# Fitting a helical minibinder to a PadR family regulator

This site on a PadR family transcriptional regulator from Gammaproteobacteria posed a mixed chemical problem. Tyrosines, prolines and a leucine offered surface for hydrophobic packing, but they lay among lysines and acidic residues, whose charges need either water or a partner. A binder had to accommodate both.

Target sequence: MSLQHILLGILQEPKSGYDVKKMFDEIFSNFWSAELSQIYPQLKKLADNGKLSITEVESSKGPNKKVYQTTQQGIEELVDWIEQGPVVHTERHAYLAQTFFLNSLNSTEQKLAFMQALYQEMHQWHQHLCGILEQAKSEVDNFPYDVPDESFYPQLTLLMGVKKVGAIVEWCEEAIELIKLRL

Starting minibinder, 73 residues: MSEWERFAELAKKYVEEKDIEALSELLELASKHDDIEQVIEYLMDFFVDKGFPPSQYAPLIEILEELLEEKEQ

All structures here were computed rather than measured, so read every binding outcome as a prediction.

The binder met the target mainly through helices 3 and 4, with Trp4 reaching in from helix 1. Each trial was made on, and compared with, the best design so far, called the template.

## Trial 1: Glu65Asp and Leu68Phe

With Glu65Asp and Leu68Phe, computed binding went down sharply. On binder helix 4, Glu65 had rested against target Leu36, near the like-charged Glu35, while binder Leu68 had met target Tyr18. Aspartate kept the charge but shortened the reach, and phenylalanine added bulk. The variant could not be placed reliably, so its contacts were unknown and the starting design remained the template.

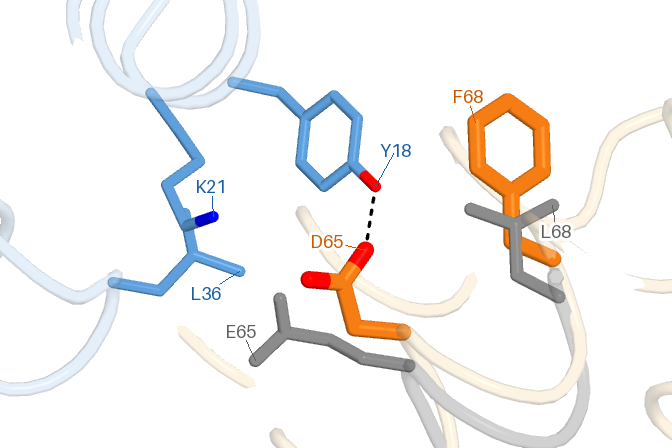
Glu65Asp and Leu68Phe beside target Tyr18, Lys21 and Leu36, with old side chains gray, new ones orange and target residues blue. Only one of the repeated predictions is pictured each time, with dashes for its possible hydrogen bonds; the discussion ignores those that don't recur across predictions.

## Trial 2: Met44Leu and Glu62Arg

Computed binding went up with Met44Leu and Glu62Arg. On binder helix 3, Leu44 lay against target Leu36 and Tyr40, as methionine had. Position 62 on helix 4 made no lasting target contact before or after. The less flexible leucine may have been cheaper to hold in place, but the charge reversal could also have mattered. Both changes entered the template.

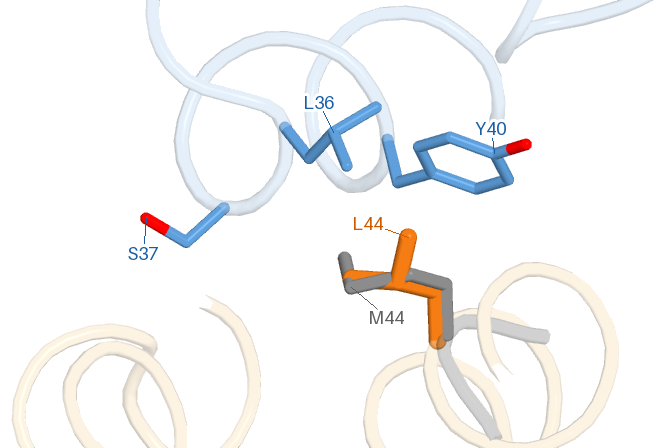
Met44Leu with target Leu36, Ser37 and Tyr40.

## Trial 3: Ile40Leu, Tyr42His, Pro54Met and Glu65Lys

Ile40Leu, Tyr42His, Pro54Met and Glu65Lys sent computed binding far down and were discarded. The original side chains had touched target Tyr18, Pro63, Ser37 and Leu36, respectively, so much of the interface was altered at once. Lysine might have seemed a natural partner for target Glu35, but no dependable complex emerged to show such a pairing.

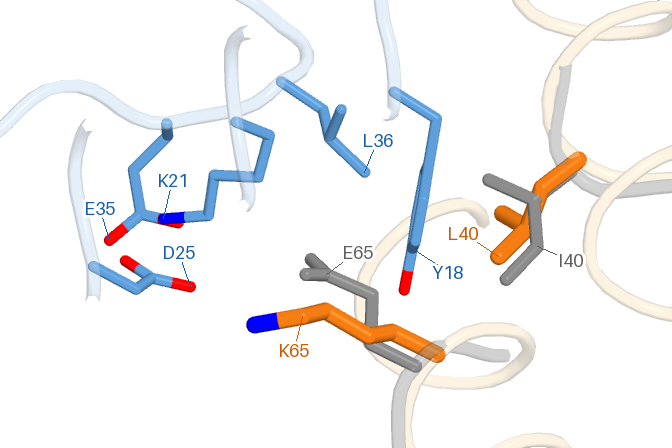
Glu65Lys and Ile40Leu near target Tyr18, Glu35 and Leu36.

## Trial 4: Asp45Tyr and Ile61Val

Asp45Tyr and Ile61Val left computed binding about level. On helix 3, tyrosine kept the aspartate's contact with target Lys66 and also reached Tyr40, while the smaller valine on helix 4 still met target Leu36. Binder Arg62 gained a salt bridge to target Glu35, and binder Glu41 shifted its packing from target Tyr18 to Tyr40. The added contacts brought no net predicted benefit, and the template stood.

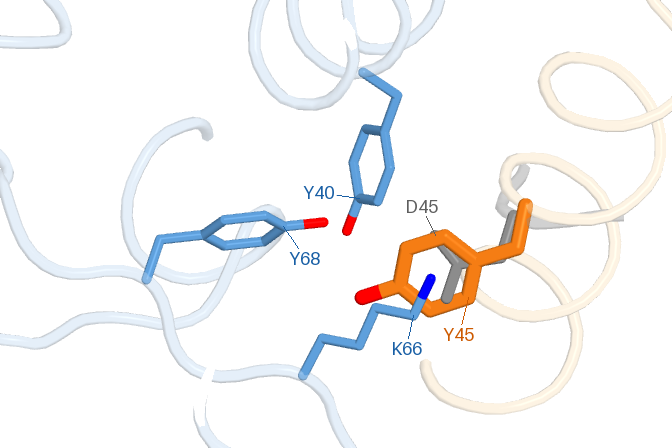
Asp45Tyr among target Tyr40, Lys66 and Tyr68.

## Trial 5: Glu37Arg, Asp45Lys, Tyr57Ala and Ala58Ile

After Glu37Arg, Asp45Lys, Tyr57Ala and Ala58Ile, computed binding went down steeply, and none was kept. On binder helix 3, Glu37 had formed a salt bridge with target Lys22, and Asp45 had lain against target Lys66. Binder Tyr57 had covered target Ser37, which Ala58 only grazed. Putting positive charges beside lysines plausibly caused repulsion, although the new arrangement was too uncertain to confirm it.

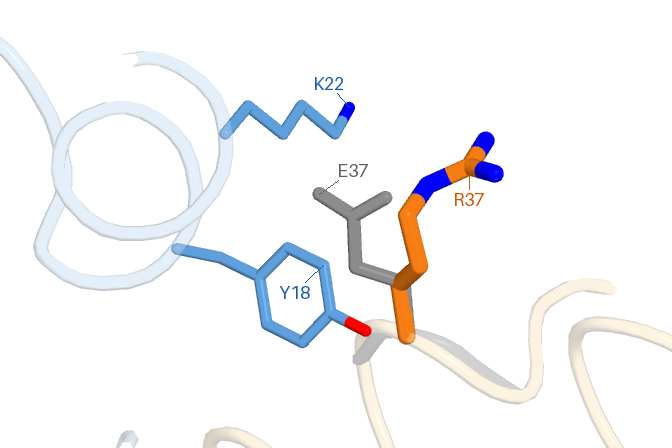
Glu37Arg, superimposed on the earlier design's pose, with target Tyr18 and Lys22.

## Trial 6: Glu41Lys and Leu68Asn

Pairing Glu41Lys with Leu68Asn drove computed binding far down, leaving the template unchanged. Both original residues had leaned on target Tyr18, and Glu41, on binder helix 3, had also hydrogen-bonded to target Ser16. No trustworthy pose was found. Reversing a charge on one side of the ring and removing a hydrophobic partner on another may each have contributed.

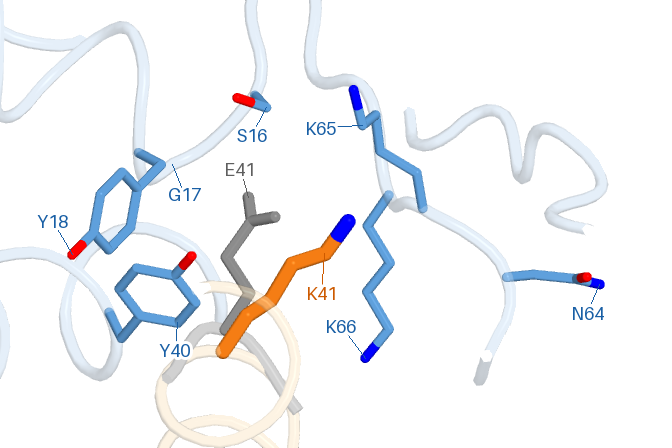
Glu41Lys with target Ser16, Tyr18, Tyr40, Lys65 and Lys66.

## Trial 7: Glu37Tyr, Glu41Arg, Leu44Ile and Leu68Tyr

Computed binding went down heavily with Glu37Tyr, Glu41Arg, Leu44Ile and Leu68Tyr, so the set was dropped. Binder positions 37, 41 and 68 had all bordered target Tyr18, and each received a larger side chain, while the residue facing target Leu36 and Tyr40 changed shape. Crowding and lost negative charge were both possible causes, but the binder's placement was unresolved.

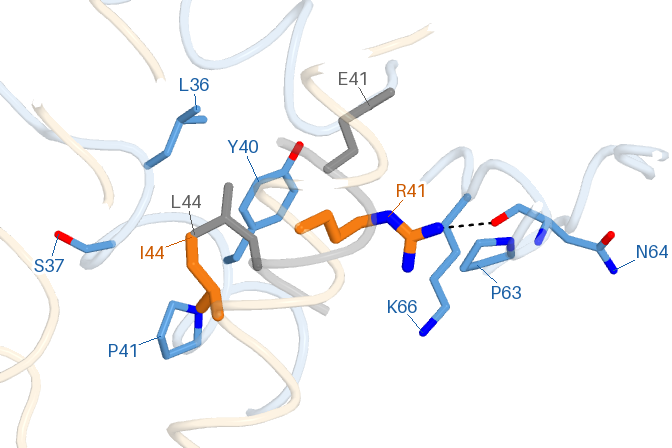
Glu41Arg and Leu44Ile near target Leu36, Tyr40 and Lys66.

## Trial 8: Glu37Tyr and Asp49Pro

Glu37Tyr and Asp49Pro took computed binding down by a wide margin. Binder Tyr37 gave up the salt bridge to target Lys22 but nestled against Gly17, Tyr18 and Leu36, hydrogen-bonding to the Tyr18 backbone. Binder Gln38 and Asp45 gained hydrogen bonds too. However, binder Ile40 and Glu41 lost their packing with target Tyr18, and binder Leu44 left target Leu36.

The new ring may have displaced its neighbours. Proline, which only brushed target Lys44, may also have strained helix 3, since it lacks a backbone NH. Neither change was retained.

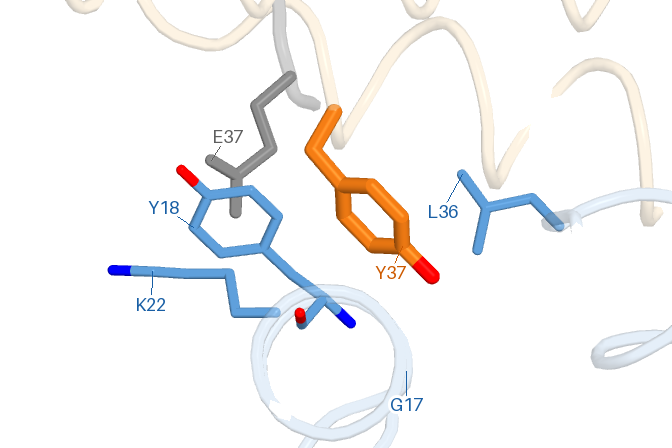
Glu37Tyr with target Gly17, Tyr18, Lys22 and Leu36.

## Trial 9: Leu44Gln, Asp45Val, Ala58Ser and Glu65Arg

With Leu44Gln, Asp45Val, Ala58Ser and Glu65Arg, computed binding went down markedly and the template stayed. Glutamine put a polar amide where leucine had covered target Leu36 and Tyr40. Valine, a poorer helix former than leucine, replaced the acid beside target Lys66. Either could have hurt, but without a credible model of the complex, the helix 4 changes could not be excluded.

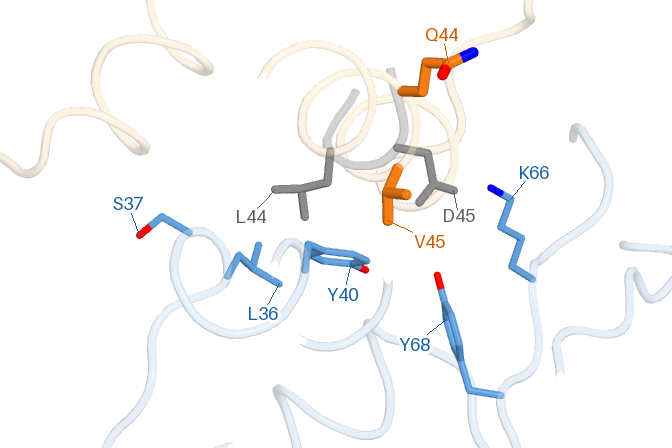
Asp45Val and Leu44Gln beside target Leu36, Tyr40 and Lys66.

## Trial 10: Tyr42Ile and Asp49Tyr

Tyr42Ile and Asp49Tyr, both on helix 3, pushed computed binding far down and were set aside. Isoleucine still touched target Pro63. Binder Tyr49 lay against target Lys44, whereas the aspartate had only skimmed Lys44 and Lys66. These contacts did not explain the drop, though losing an aromatic face against proline, or an acid near lysines, might have mattered.

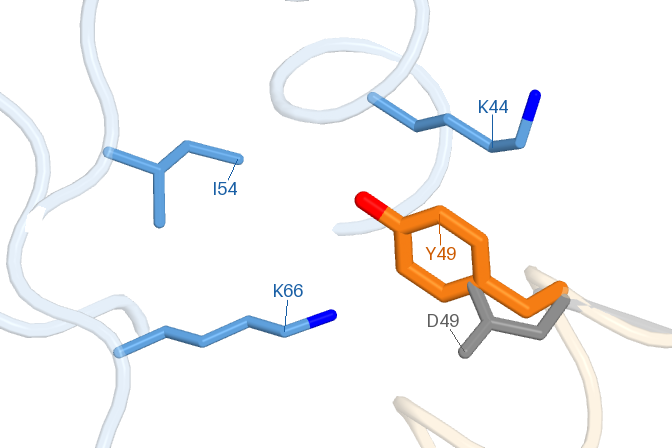
Asp49Tyr with target Lys44, Ile54 and Lys66.

## Trial 11: Trp4Leu, Ile40Lys, Leu44Met and Ala58Asn

Computed binding went down greatly under Trp4Leu, Ile40Lys, Leu44Met and Ala58Asn, and none carried forward. Binder Trp4 had spread across target Gly62 and Pro63, and binder Ile40 had met target Tyr18. The variant had no well-defined pose. Methionine at 44 had been compatible with the starting interface, so the lost indole or the new charge beside Tyr18 seemed likelier causes.

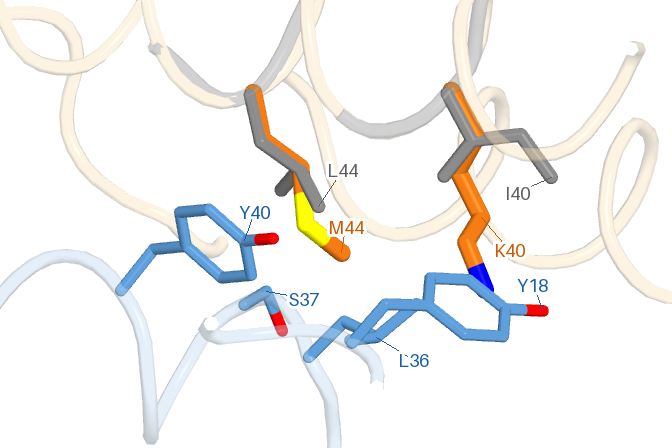
Leu44Met and Ile40Lys, overlaid on the earlier design's pose, with target Tyr18, Leu36 and Tyr40.

## Trial 12: Tyr42Leu and Tyr57His

Tyr42Leu with Tyr57His brought computed binding down sharply. The binder's tyrosines had rested on target Pro63 and Ser37, respectively, and their replacements could not be located with confidence. Aromatic rings often stack well on proline, which would fit the losses in all the variants replacing Tyr42, although each carried other changes. The template kept both tyrosines.

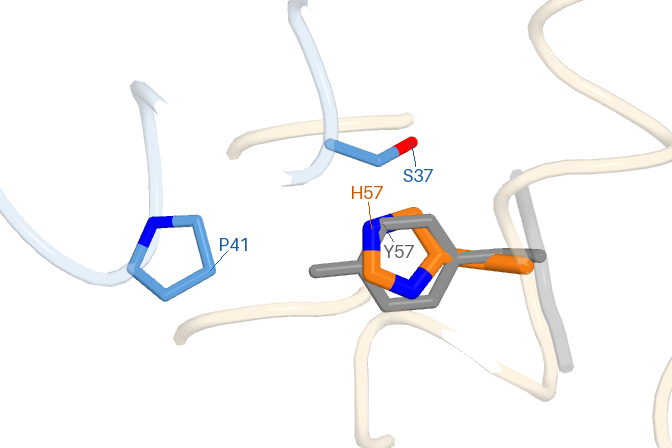
Tyr57His next to target Ser37 and Pro41.

## Trial 13: Gln38Asn and Ile40Leu

Computed binding held roughly steady with Gln38Asn and Ile40Leu. Like the template's glutamine, the shorter amide on helix 3 only grazed target Ser59, Gly62 and Pro63. Leucine preserved the contact with target Tyr18 and added Leu36, while binder Glu37 switched its salt bridge from target Lys22 to Lys65. Position 40 apparently tolerated another aliphatic shape, but neither change was adopted.

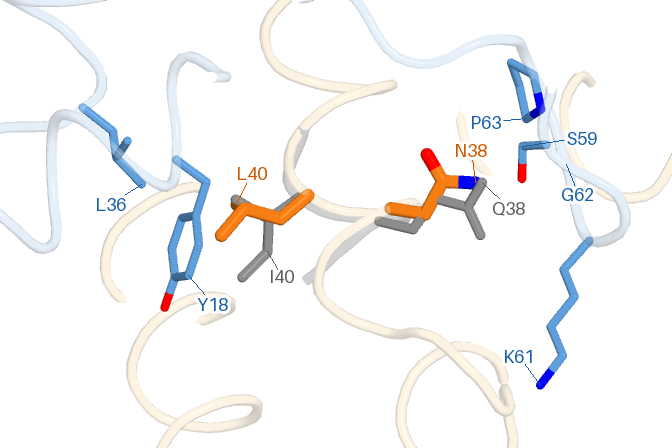
Gln38Asn and Ile40Leu with target Tyr18, Leu36, Ser59 and Pro63.

## Trial 14: Glu37Met, Leu44Ala, Pro54Ile and Glu65Gln

Together, Glu37Met, Leu44Ala, Pro54Ile and Glu65Gln sent computed binding steeply down, so the template held. Methionine could not reproduce the salt bridge to target Lys22, and alanine offered little to cover target Leu36 and Tyr40. Any relief from removing a negative charge near target Glu35 was apparently outweighed, though no reliable structure showed how.

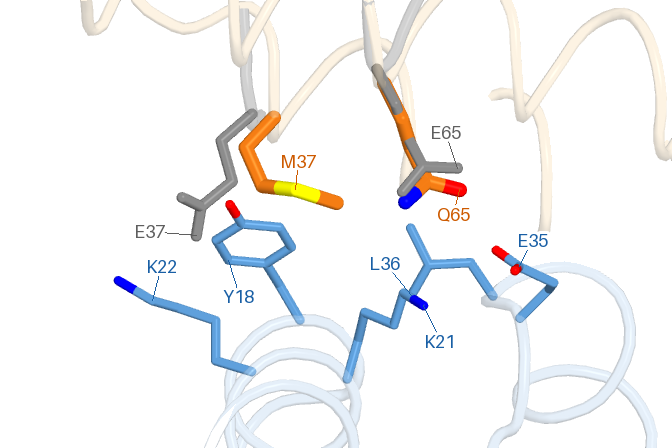
Glu65Gln and Glu37Met near target Tyr18, Lys22, Glu35 and Leu36.

## Trial 15: Glu41Asp and Leu68Phe

Glu41Asp and Leu68Phe left computed binding essentially unchanged and were not taken up. The shorter acid exchanged its contacts with target Ser16 and Tyr18 for a hydrogen bond to Tyr40, and phenylalanine met target Tyr18 as leucine had. Its tolerance here pointed toward Glu65Asp as the trouble in trial 1, although the different companion change left that uncertain.

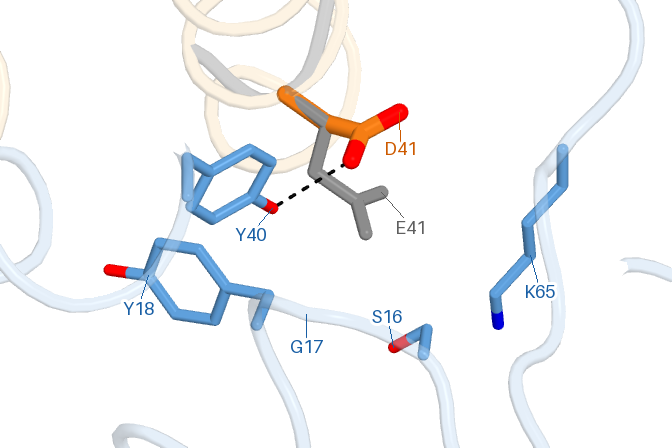
Glu41Asp among target Ser16, Tyr18 and Tyr40.

## Trial 16: Trp4Ala and Glu65Tyr

With Trp4Ala and Glu65Tyr, computed binding went a long way down, and both were discarded. Alanine removed the broad ring that had covered target Gly62 and Pro63, while tyrosine added bulk where glutamate had met target Leu36. The modelled placement was unreliable, so lost loop packing and crowding at helix 4 remained competing explanations.

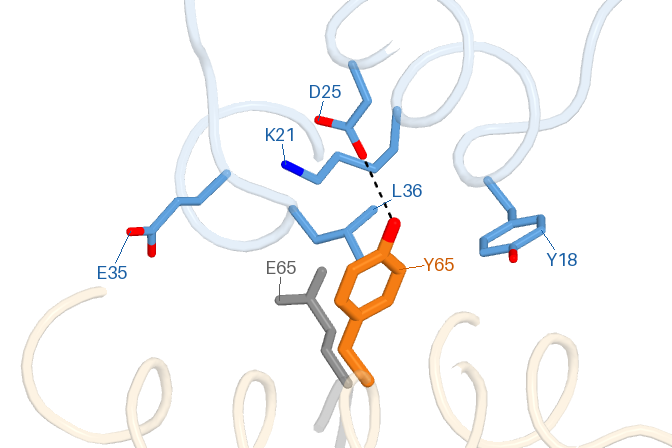
Glu65Tyr with target Tyr18, Lys21, Glu35 and Leu36.

## Trial 17: Leu44Ile and Asp49Glu

Computed binding went down substantially with Leu44Ile and Asp49Glu, and neither was kept. Leucine had sat against target Leu36 and Tyr40, whereas the aspartate had made only glancing contact with target Lys44 and Lys66. No convincing complex resulted. Isoleucine branches closer to the backbone and may have fitted poorly, though its effect was not isolated.

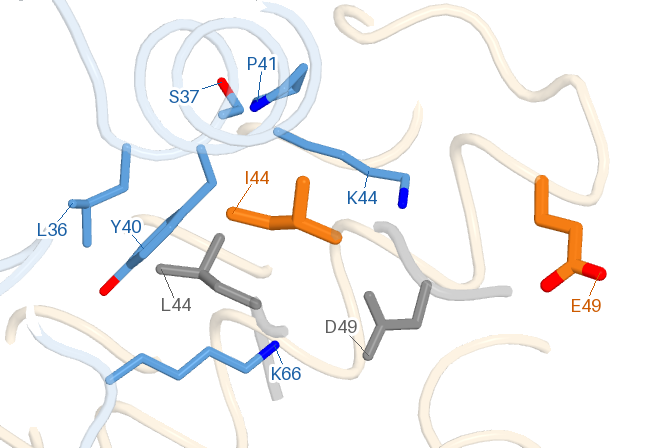
Leu44Ile and Asp49Glu beside target Leu36, Tyr40, Lys44 and Lys66.

## Trial 18: Lys18Gly, Ile36Val, Gln38His and Glu41Asp

With Lys18Gly, Ile36Val, Gln38His and Glu41Asp, computed binding went up, and all four joined the template. Where glutamine had skimmed the target loop, histidine settled against target Gly62, Pro63 and Lys65 and hydrogen-bonded to the Pro63 backbone. Binder Asp41 left target Ser16 and Tyr18 to pack against and hydrogen-bond with Tyr40.

Binder positions 18, in a loop, and 36, on helix 3, had no persistent target contact in either form. Since Glu41Asp had been part of a neutral pair in trial 15, histidine was a plausible contributor, but it was never tested alone.

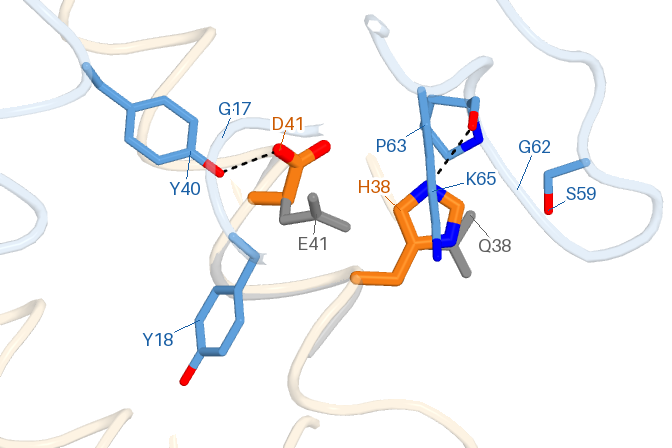
Gln38His and Glu41Asp with target Tyr18, Tyr40, Gly62, Pro63 and Lys65.

## The resulting design

The trial 18 design was the best overall, with computed binding far above the start. It carried Lys18Gly, Ile36Val, Gln38His, Glu41Asp, Met44Leu and Glu62Arg. Its confidently predicted interface also included salt bridges from binder Asp34, Asp35 and Asp49 to target Lys61, Lys65 and Lys66, respectively.

Final sequence: MSEWERFAELAKKYVEEGDIEALSELLELASKHDDVEHVIDYLLDFFVDKGFPPSQYAPLIRILEELLEEKEQ

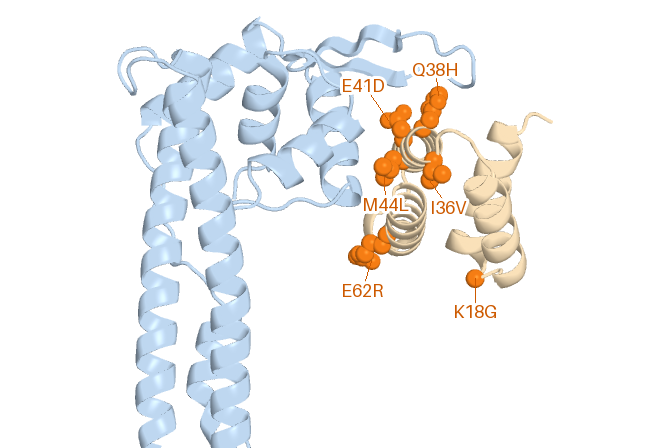
The whole final complex, with the target pale blue, the binder pale orange and side chains differing from the start as orange spheres.

## What this target wanted from a binder

The predictions favored a hydrophobic centre over target Tyr18, Leu36 and Tyr40, supplied by binder Ile40, Leu44, Val48, Ile61 and Leu68. Leucine at 40, valine at 61 and phenylalanine at 68 each appeared in a neutral variant. At 44, only leucine and methionine appeared in well-defined complexes.

At the target's Gly62 and Pro63 loop, the models favored flat rings: binder Trp4, Tyr42 and His38, the last also donating a backbone hydrogen bond. Binder Pro54 and Tyr57 covered target Ser37. Acids suited the lysine-rich rim, including binder Glu37 opposite target Lys22, along with an acid at 41 that could hydrogen-bond to target Ser16 or Tyr40.

The predictions disfavored variants with positive charges at binder positions 37, 40, 41 or 45, smaller residues at 4, 42 or 57, or replacements for Asp49 or Glu65, even though Glu65 sat near a like charge. Because changes always came in groups, these were patterns rather than proven individual effects. Added contacts alone did not ensure better computed binding, and the favored designs preserved both the central packing and the acids facing the target's lysines.